Minibinder variants against a mycobacterial Aha1-like domain

The target is the Activator of Hsp90 ATPase homologue 1/2-like C-terminal domain-containing protein from Mycobacteriales.

Target sequence: MPTTPTPTGRLSDSGAVVFSRRLPRSREQAWAAVTDPTRTARWIGPWSGDPASGTVQLTMTAEDGDPVDDMEVVTCDAPGLLVVRTGSGGWLLTMRIEGDDDEGGEAVISLEQDIADAESAASIGPGWEYYLDRLVEAEAGRDPDALRFEPDYYPGLAEYYRDLVGG

Starting binder sequence: MREEELAREFRRLLDAHSASPGASAVEYARRFLRRYGLSGREAARSFERFMEEKGVFGLYAIELEDAFRQLAREEERRRQ

Predicted starting complex, target first:
């Protein structure tokens, strides 16, 4: 049976790529999934430091060697908006949380990145689909490490993202 | 430069980028282009082949690929 993931990426009105996931979580709990270092540790890695200083250190535990990236915190408006710039890639990432405050509600996490080059999108897009699926698995109590990037995400989703940005 | 030698230099570049918090992928890529006399477009194509042939698809490889493509776009704008 094919297991190619279904891509979520869409173009925003400004032409940025926006990825999304729906969680059976309140808005506050979805915010914690993205910002609490014990929660992020399960899908992308733990972070440390003081966000008020403008920089935090993310240890990328799903990558070989557990590299540490200095992340610039551009905006942190809990519980709905987080904007960071990666130190390693220089990528500006906007994460938004929309949803209900009530228990039993739903929230949508979106991640937005301006990816101007179609061939870059063919690599970057699958990468974010992979990491966001890791988030969903972690929040469901399943094992994010059971997901395999190759071949299902890359090259499996590459053509979708090439067409989305190039089209 | 021979493709085997270039692959070794790409491996060194990737290792340096992944180990160093001091410079971004674009800074690493720009120095690489200057050192080896490559255009951004040439390097992007060759780096993509390196990634596929060596099975290298981690975040830092993707960032370097994107960086070479950003530099290619900068080069094209400057020629106008």
């Amino acid at each position: 049976m094919p297991t190619t993931p279904t891509p979520t990426g869409r173009l925003s009105d400004s032409g940025a790529v926006v990825f999304s996931r729906r969680l059976p979580r309140s808005r506050e709990q979805a915010w914690a999934a993205v910002t609490d270092p014990t929660r992020t540790a399960r899908w992308i890695g733990p972070w440390s430091g003081d966000p008020a200083s403008g920089t935090v250190q993310l240890t990328m535990t799903a990558e070989d060697g557990d590299p540490v990236d200095d992340m610039e915190v551009v905006t942190c408006d809990a519980p709905g908006l987080l904007v960071v710039r990666t130190g390693s890639g220089g990528w500006l990432l906007t994460m938004r949380i929309e949803g209900d405050d009530d228990e039993g509600g739903e929230a949508v996490i979106s991640l937005e990145q301006d990816i101007a080059d179609a061939e870059s999108a063919a690599s970057i897009g699958p990468g974010w689909e992979y990491y966001l699926d890791r988030l969903v698995e972690a929040e469901a109590g399943r094992d994010p490490d059971a997901l395999r990037f190759e071949p299902d995400y890359y090259p499996g989703l590459a053509e979708y993202y090439r067409d989305l940005v190039g089209g | 430069m021979r493709e085997e030698e270039l692959a070794r230099e790409f491996r060194r570049l990737l290792d340096a980028h992944s180990a160093s918090p001091g410079a971004s992928a674009v800074e690493y890529a720009r120095r690489f282009l200057r050192r080896y006399g490559l255009s951004g477009r040439e390097a992007a194509r060759s780096f993509e082949r390196f990634m596929e042939e060596k099975g290298v698809f981690g975040l830092y490889a993707i960032e370097l690929e994107d960086a070479f493509r950003q530099l290619a776009r900068e080069e094209e704008r400057r020629r106008q």

Every structure and outcome here is computed, not measured in an experiment.

1. Is the E63M variant a better binder than the starting design? Yes, it is predicted to bind better. On binder helix 4, Glu63 hydrogen-bonds to target Ser88 and the Gly89 backbone, but sits near the like charge of target Asp69. Methionine gives up those bonds, keeps the packing against target Ser88, Gly89 and Trp91, and adds Thr86. Relief of repulsion probably helps, as may new hydrogen bonds elsewhere to target Ser88 and Tyr154. This variant becomes the template, the best design so far, on which the next replacement is made.

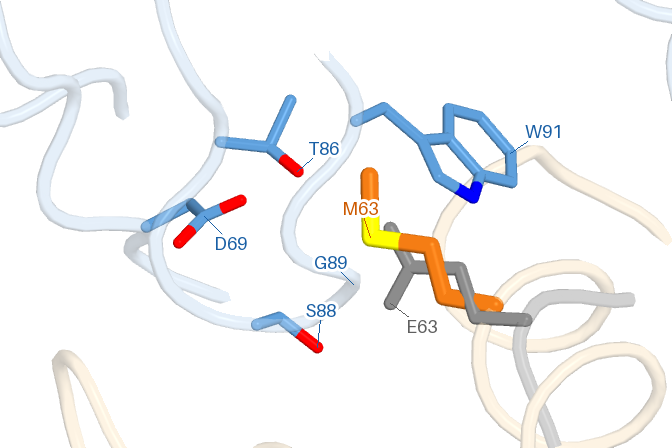
E63M beside target Asp69, Thr86, Ser88 and Trp91, with the old side chain gray, the new one orange and target residues blue. Dashes in these pictures mark polar contacts in a single prediction; the text follows the consensus of the predictions, so the two can differ.

2. What is the binding verdict on R69W? Very favorable: predicted binding is much stronger. Arg69, on binder helix 4, lies against target Glu119 and Ser120, while tryptophan lies against Asp117 and Glu119. The arginine makes no salt bridge despite its acidic surroundings, so a broad ring may cover this patch more usefully. R69W joins the template.

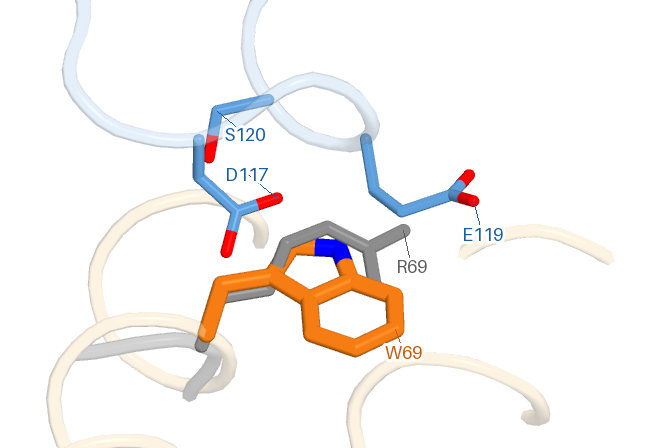
R69W with target Asp117, Glu119 and Ser120.

3. Should L59D be considered a downgrade from the template? Yes, a large predicted downgrade. Leu59, on binder helix 4, nestles against target Trp91, Gly127, Trp128 and Tyr131, and its backbone bonds to target Glu63. With aspartate, the binder cannot be placed reliably. Burying a charge among aromatic rings and beside another acid is the likely cost. Leucine stays.

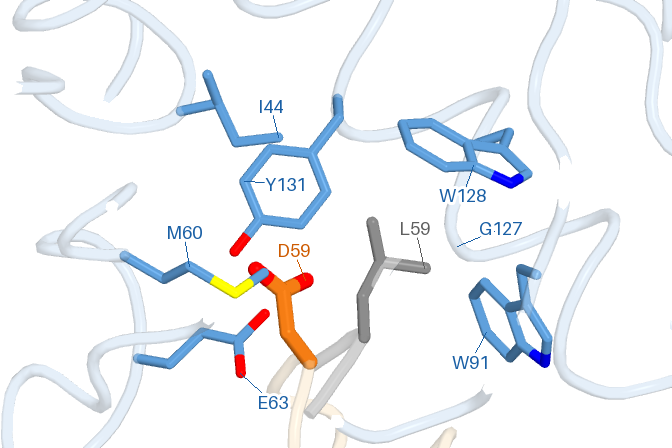
L59D laid onto the template's pose, among target Met60, Glu63, Trp91, Trp128 and Tyr131.

4. Is binding gained or reduced with Y60K? Gained, by prediction. Tyr60, on binder helix 4, touches target Met60, Pro67, Asp69 and Ser88. Lysine loses Pro67 and a backbone bond to target Glu63, but hydrogen-bonds to target Ser88 and the Val68 backbone, and its charge plausibly suits Asp69. Binder Ser18 and Pro21 also gain contacts, while His17 and Leu59 give some up. Y60K is carried forward.

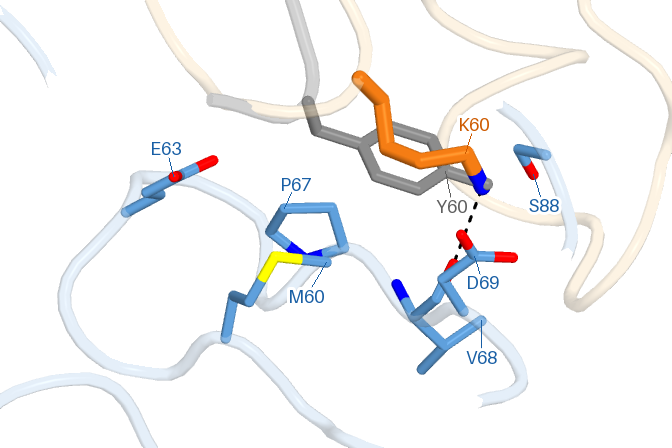
Y60K with target Met60, Pro67, Val68, Asp69 and Ser88.

5. Does E27D weaken or strengthen the binder's grip? Neither; the modelled grip is essentially unchanged. Neither acid makes lasting contact with the target from this spot on binder helix 2, which probably explains the indifference. Binder Arg73 stops packing against target Asp117 at no evident cost. The template keeps Glu27.

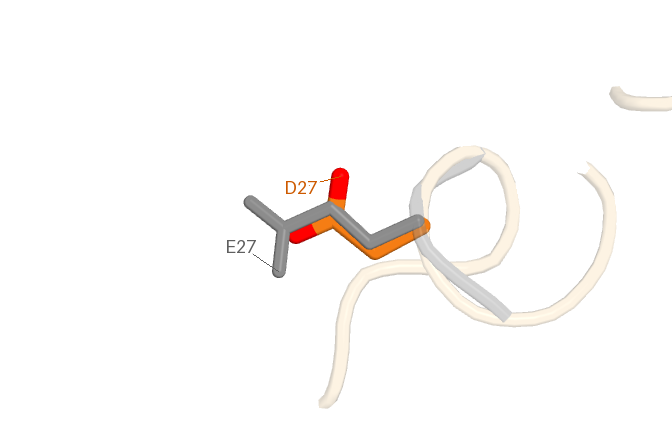
E27D, with no target residue near enough to draw.

6. Is the S18R variant a better binder than the template? No, it is predicted to be about equal. Ser18, on binder helix 1, shares a backbone hydrogen bond with target Val68. Arginine leans on target Pro67 instead, and binder Pro21 and Lys60 lose some packing. The new contact may offset those losses, and serine is retained.

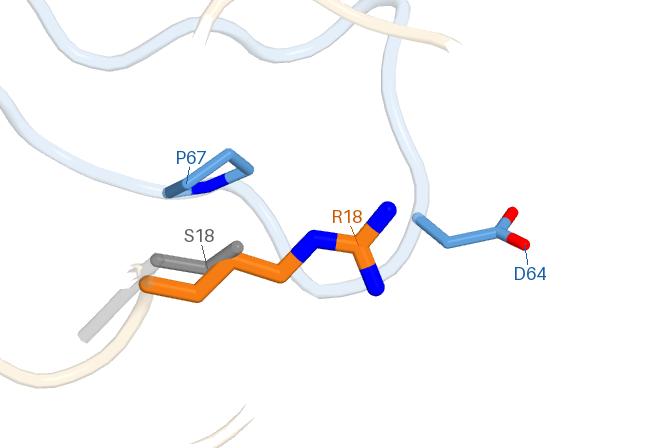
S18R near target Asp64 and Pro67.

7. What is the verdict on L59W? Indifferent: no real change in computed binding. Like leucine, tryptophan at binder position 59 touches target Met60 and Trp128 and keeps the backbone bond to target Glu63. It also reaches target Thr86 and hydrogen-bonds to Asp69, but binder Ser18 and Pro21 lose contacts. The site seems to accommodate extra bulk without rewarding it, and Leu59 remains.

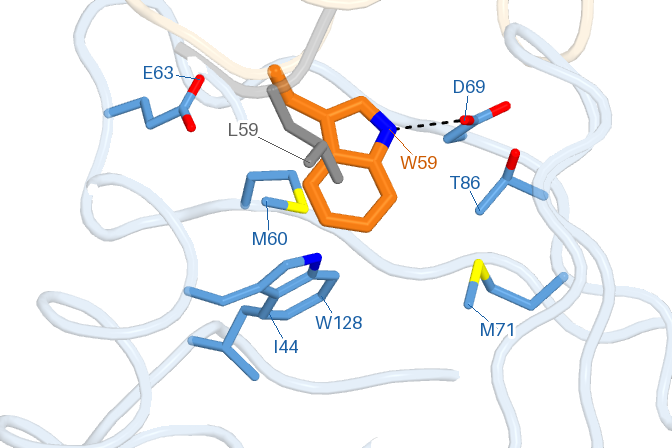
L59W among target Met60, Glu63, Asp69, Thr86 and Trp128.

8. Does E65F count as a downgrade? No, the prediction is essentially a lateral move. Glu65, on binder helix 4, hydrogen-bonds to target Ser123, whereas phenylalanine rests against Ser120 and Ser123. This looks like an even trade of a polar bond for packing, and the template is unchanged.

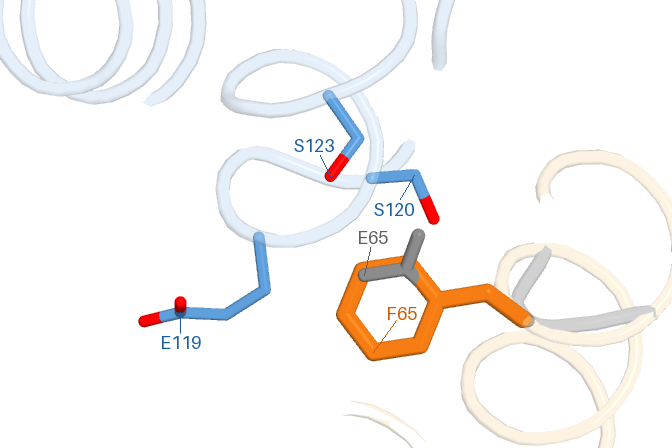
E65F beside target Glu119, Ser120 and Ser123.

9. Is binding gained or reduced with M63G? Predicted binding is reduced. Binder Met63 spans target Thr86, Ser88, Gly89 and Trp91, while glycine only grazes Trp91. Contacts shift elsewhere too, and binder Ala23 loses its backbone bond to target Ser88. Glycine probably leaves a gap and may loosen the helix, so lacking a negative charge does not appear to be enough here. Met63 stays.

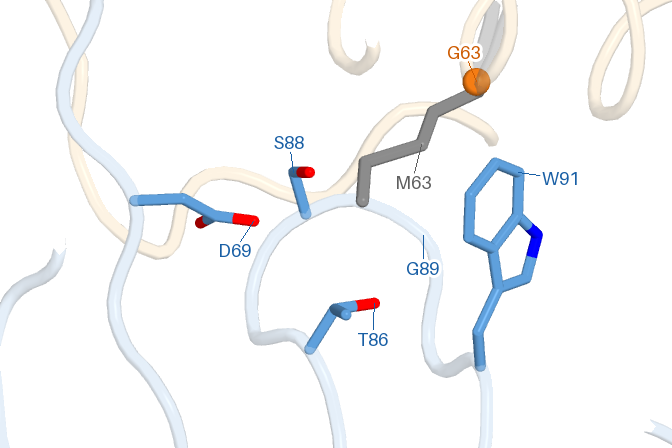
M63G with target Thr86, Ser88, Gly89 and Trp91.

10. Does E65I loosen or tighten the hold on the target? Neither; the expected hold is much the same. Isoleucine gives up the hydrogen bond from binder Glu65 to target Ser123 and merely brushes that serine, while contacts reshuffle around binder Ser18, Phe57 and Trp69. Together with E65F, this suggests that the bond is dispensable. The replacement is not kept.

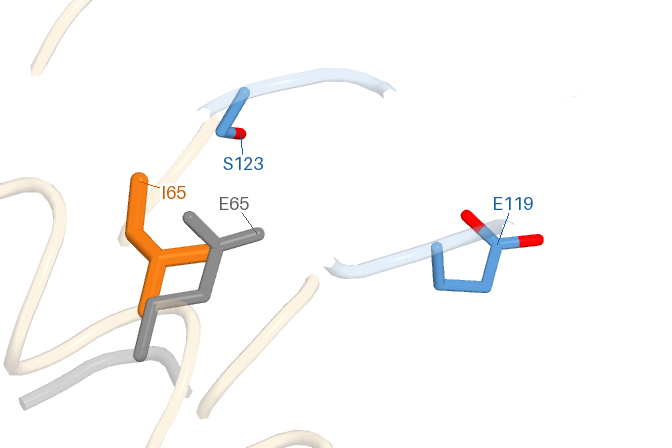
E65I near target Glu119 and Ser123.

11. Does the I62N variant bind better than the template? No, it is predicted to bind far worse. Ile62, on binder helix 4, fits against target Trp91, Ser123 and Ile124. With asparagine, no dependable binding arrangement emerges, so its contacts are unknown. The side chains are similar in size, which points to a polar amide being ill suited to this largely nonpolar patch. Isoleucine is retained.

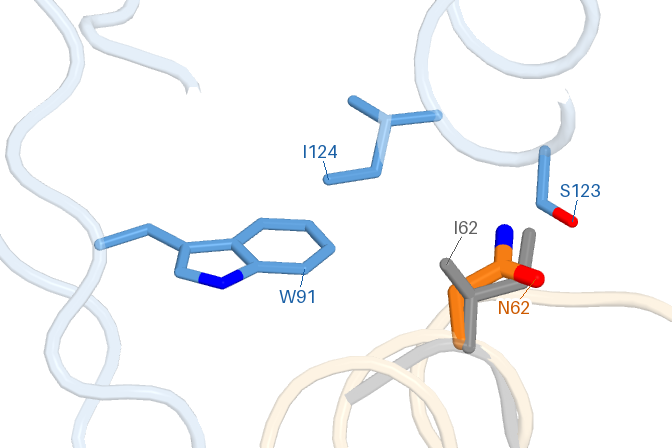
I62N laid onto the template's pose, with target Trp91, Ser123 and Ile124.

12. What is the binding verdict on E48L? Favorable: stronger predicted binding. Glu48, on binder helix 3, sits close to the negative charge of target Glu119. Leucine makes only glancing contact with target Ser123 and Tyr154, so the gain more likely comes from removing repulsion than from its own packing. Elsewhere, binder Trp69 gains contact with target Ser120, and binder Arg45 loses a salt bridge to target Glu119. E48L enters the template.

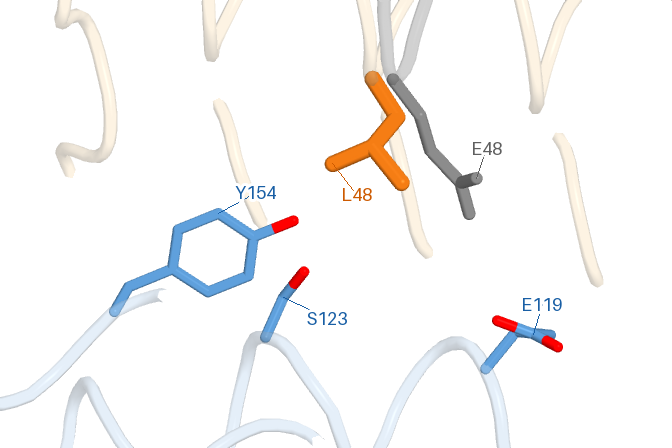
E48L with target Glu119, Ser123 and Tyr154.

13. Is P21R a step down from the template? No, it is a sideways step in computed binding. Pro21, in a binder loop, rests on target Gln57, Val68 and Asp69. Arginine lets go of Asp69 and forms a salt bridge with target Asp70. Binder Ser18, Leu59 and Lys60 all lose contacts, perhaps cancelling the benefit. Proline stays.

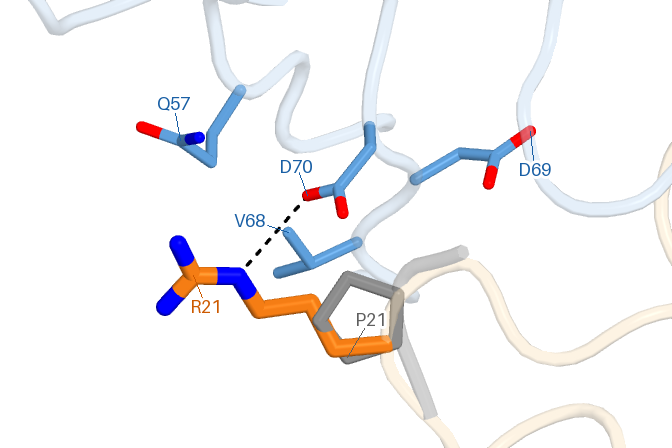
P21R beside target Gln57, Val68, Asp69 and Asp70.

14. Is binding gained or reduced with A19M? Neither; it is predicted to be about unchanged. Ala19, on binder helix 1, scarcely reaches target Val68. Methionine skims the target stretch from Gly65 to Val68, apparently too lightly for its added length to matter. The template keeps alanine.

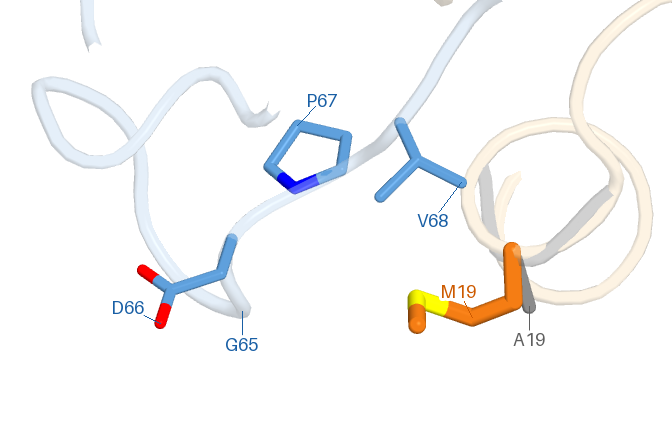
A19M alongside target Gly65, Asp66, Pro67 and Val68.

15. Does K60F weaken or strengthen the grip? It weakens the modelled grip. Phenylalanine packs against target Met60, Pro67, Asp69 and Ser88, much as the original tyrosine does. It cannot make the hydrogen bonds from binder Lys60 to target Val68 and Ser88, and binder Ser18 and Pro21 lose the contacts that accompany lysine. Both aromatic residues fare worse than lysine, suggesting that its charged, hydrogen-bonding tip matters. Lys60 remains.

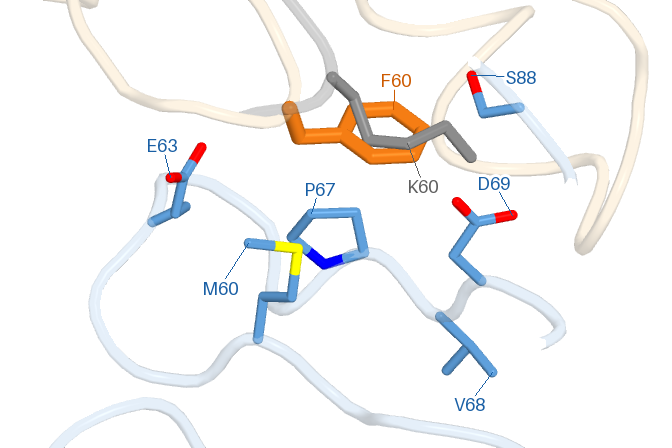
K60F with target Met60, Pro67, Val68, Asp69 and Ser88.

16. Should L59V be considered a downgrade? No, predicted binding is about level. Valine at binder position 59 touches target Met60 and Glu63 and keeps the backbone bond, but falls short of target Trp128 and Tyr131, which leucine reaches. Binder Ser18 and Pro21 also lose contacts, and the structure does not explain why all this costs so little. With valine and tryptophan tolerated but aspartate not, nonpolar character seems to matter more than size. Leucine is kept.

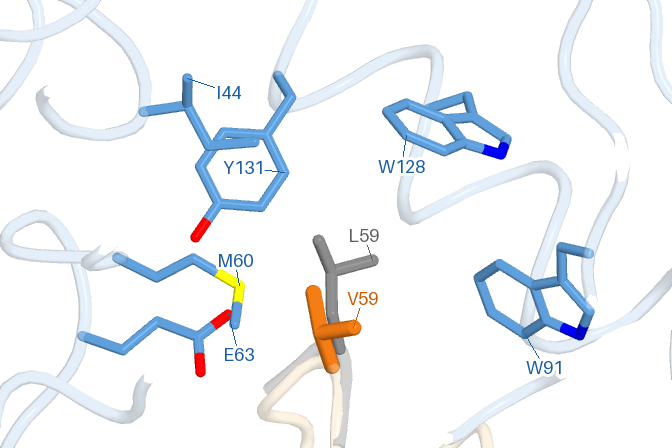
L59V among target Met60, Glu63, Trp128 and Tyr131.

The best design overall carries E48L, Y60K, E63M and R69W. It is predicted to bind far better than the starting design, with a confidently modelled interface.

Final binder sequence: MREEELAREFRRLLDAHSASPGASAVEYARRFLRRYGLSGREAARSFLRFMEEKGVFGLKAIMLEDAFWQLAREEERRRQ

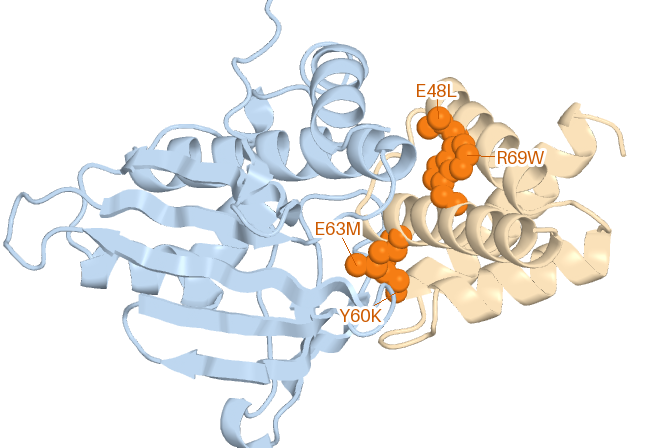
The whole final complex, with the target pale blue, the binder pale orange and the side chains that differ from the start as orange spheres.

What does this target want from a binder? The predictions favor an interface carried by binder helix 4. It offers a nonpolar residue at 59, of flexible size, near target Met60 and Trp128; isoleucine at 62 against target Trp91 and Ile124; and methionine at 63 across target Thr86 and Trp91. Lysine is favored at binder position 60, bonding to target Val68 and Ser88 beside Asp69, and tryptophan at 69, covering target Asp117, Glu119 and Ser120. Binder Phe57, Asp66 and backbone bonds between positions 18 and 25 add support in the model, though their individual worth is not established.

The predictions disfavor aspartate at binder position 59, asparagine at 62, glycine at 63 and an aromatic ring in place of Lys60. They also favor uncharged side chains over glutamate at binder positions 48 and 63, which face target Glu119 and Asp69 respectively. Binder positions 18, 19, 21, 27 and 65 tolerate the replacements tried, with no predicted gain.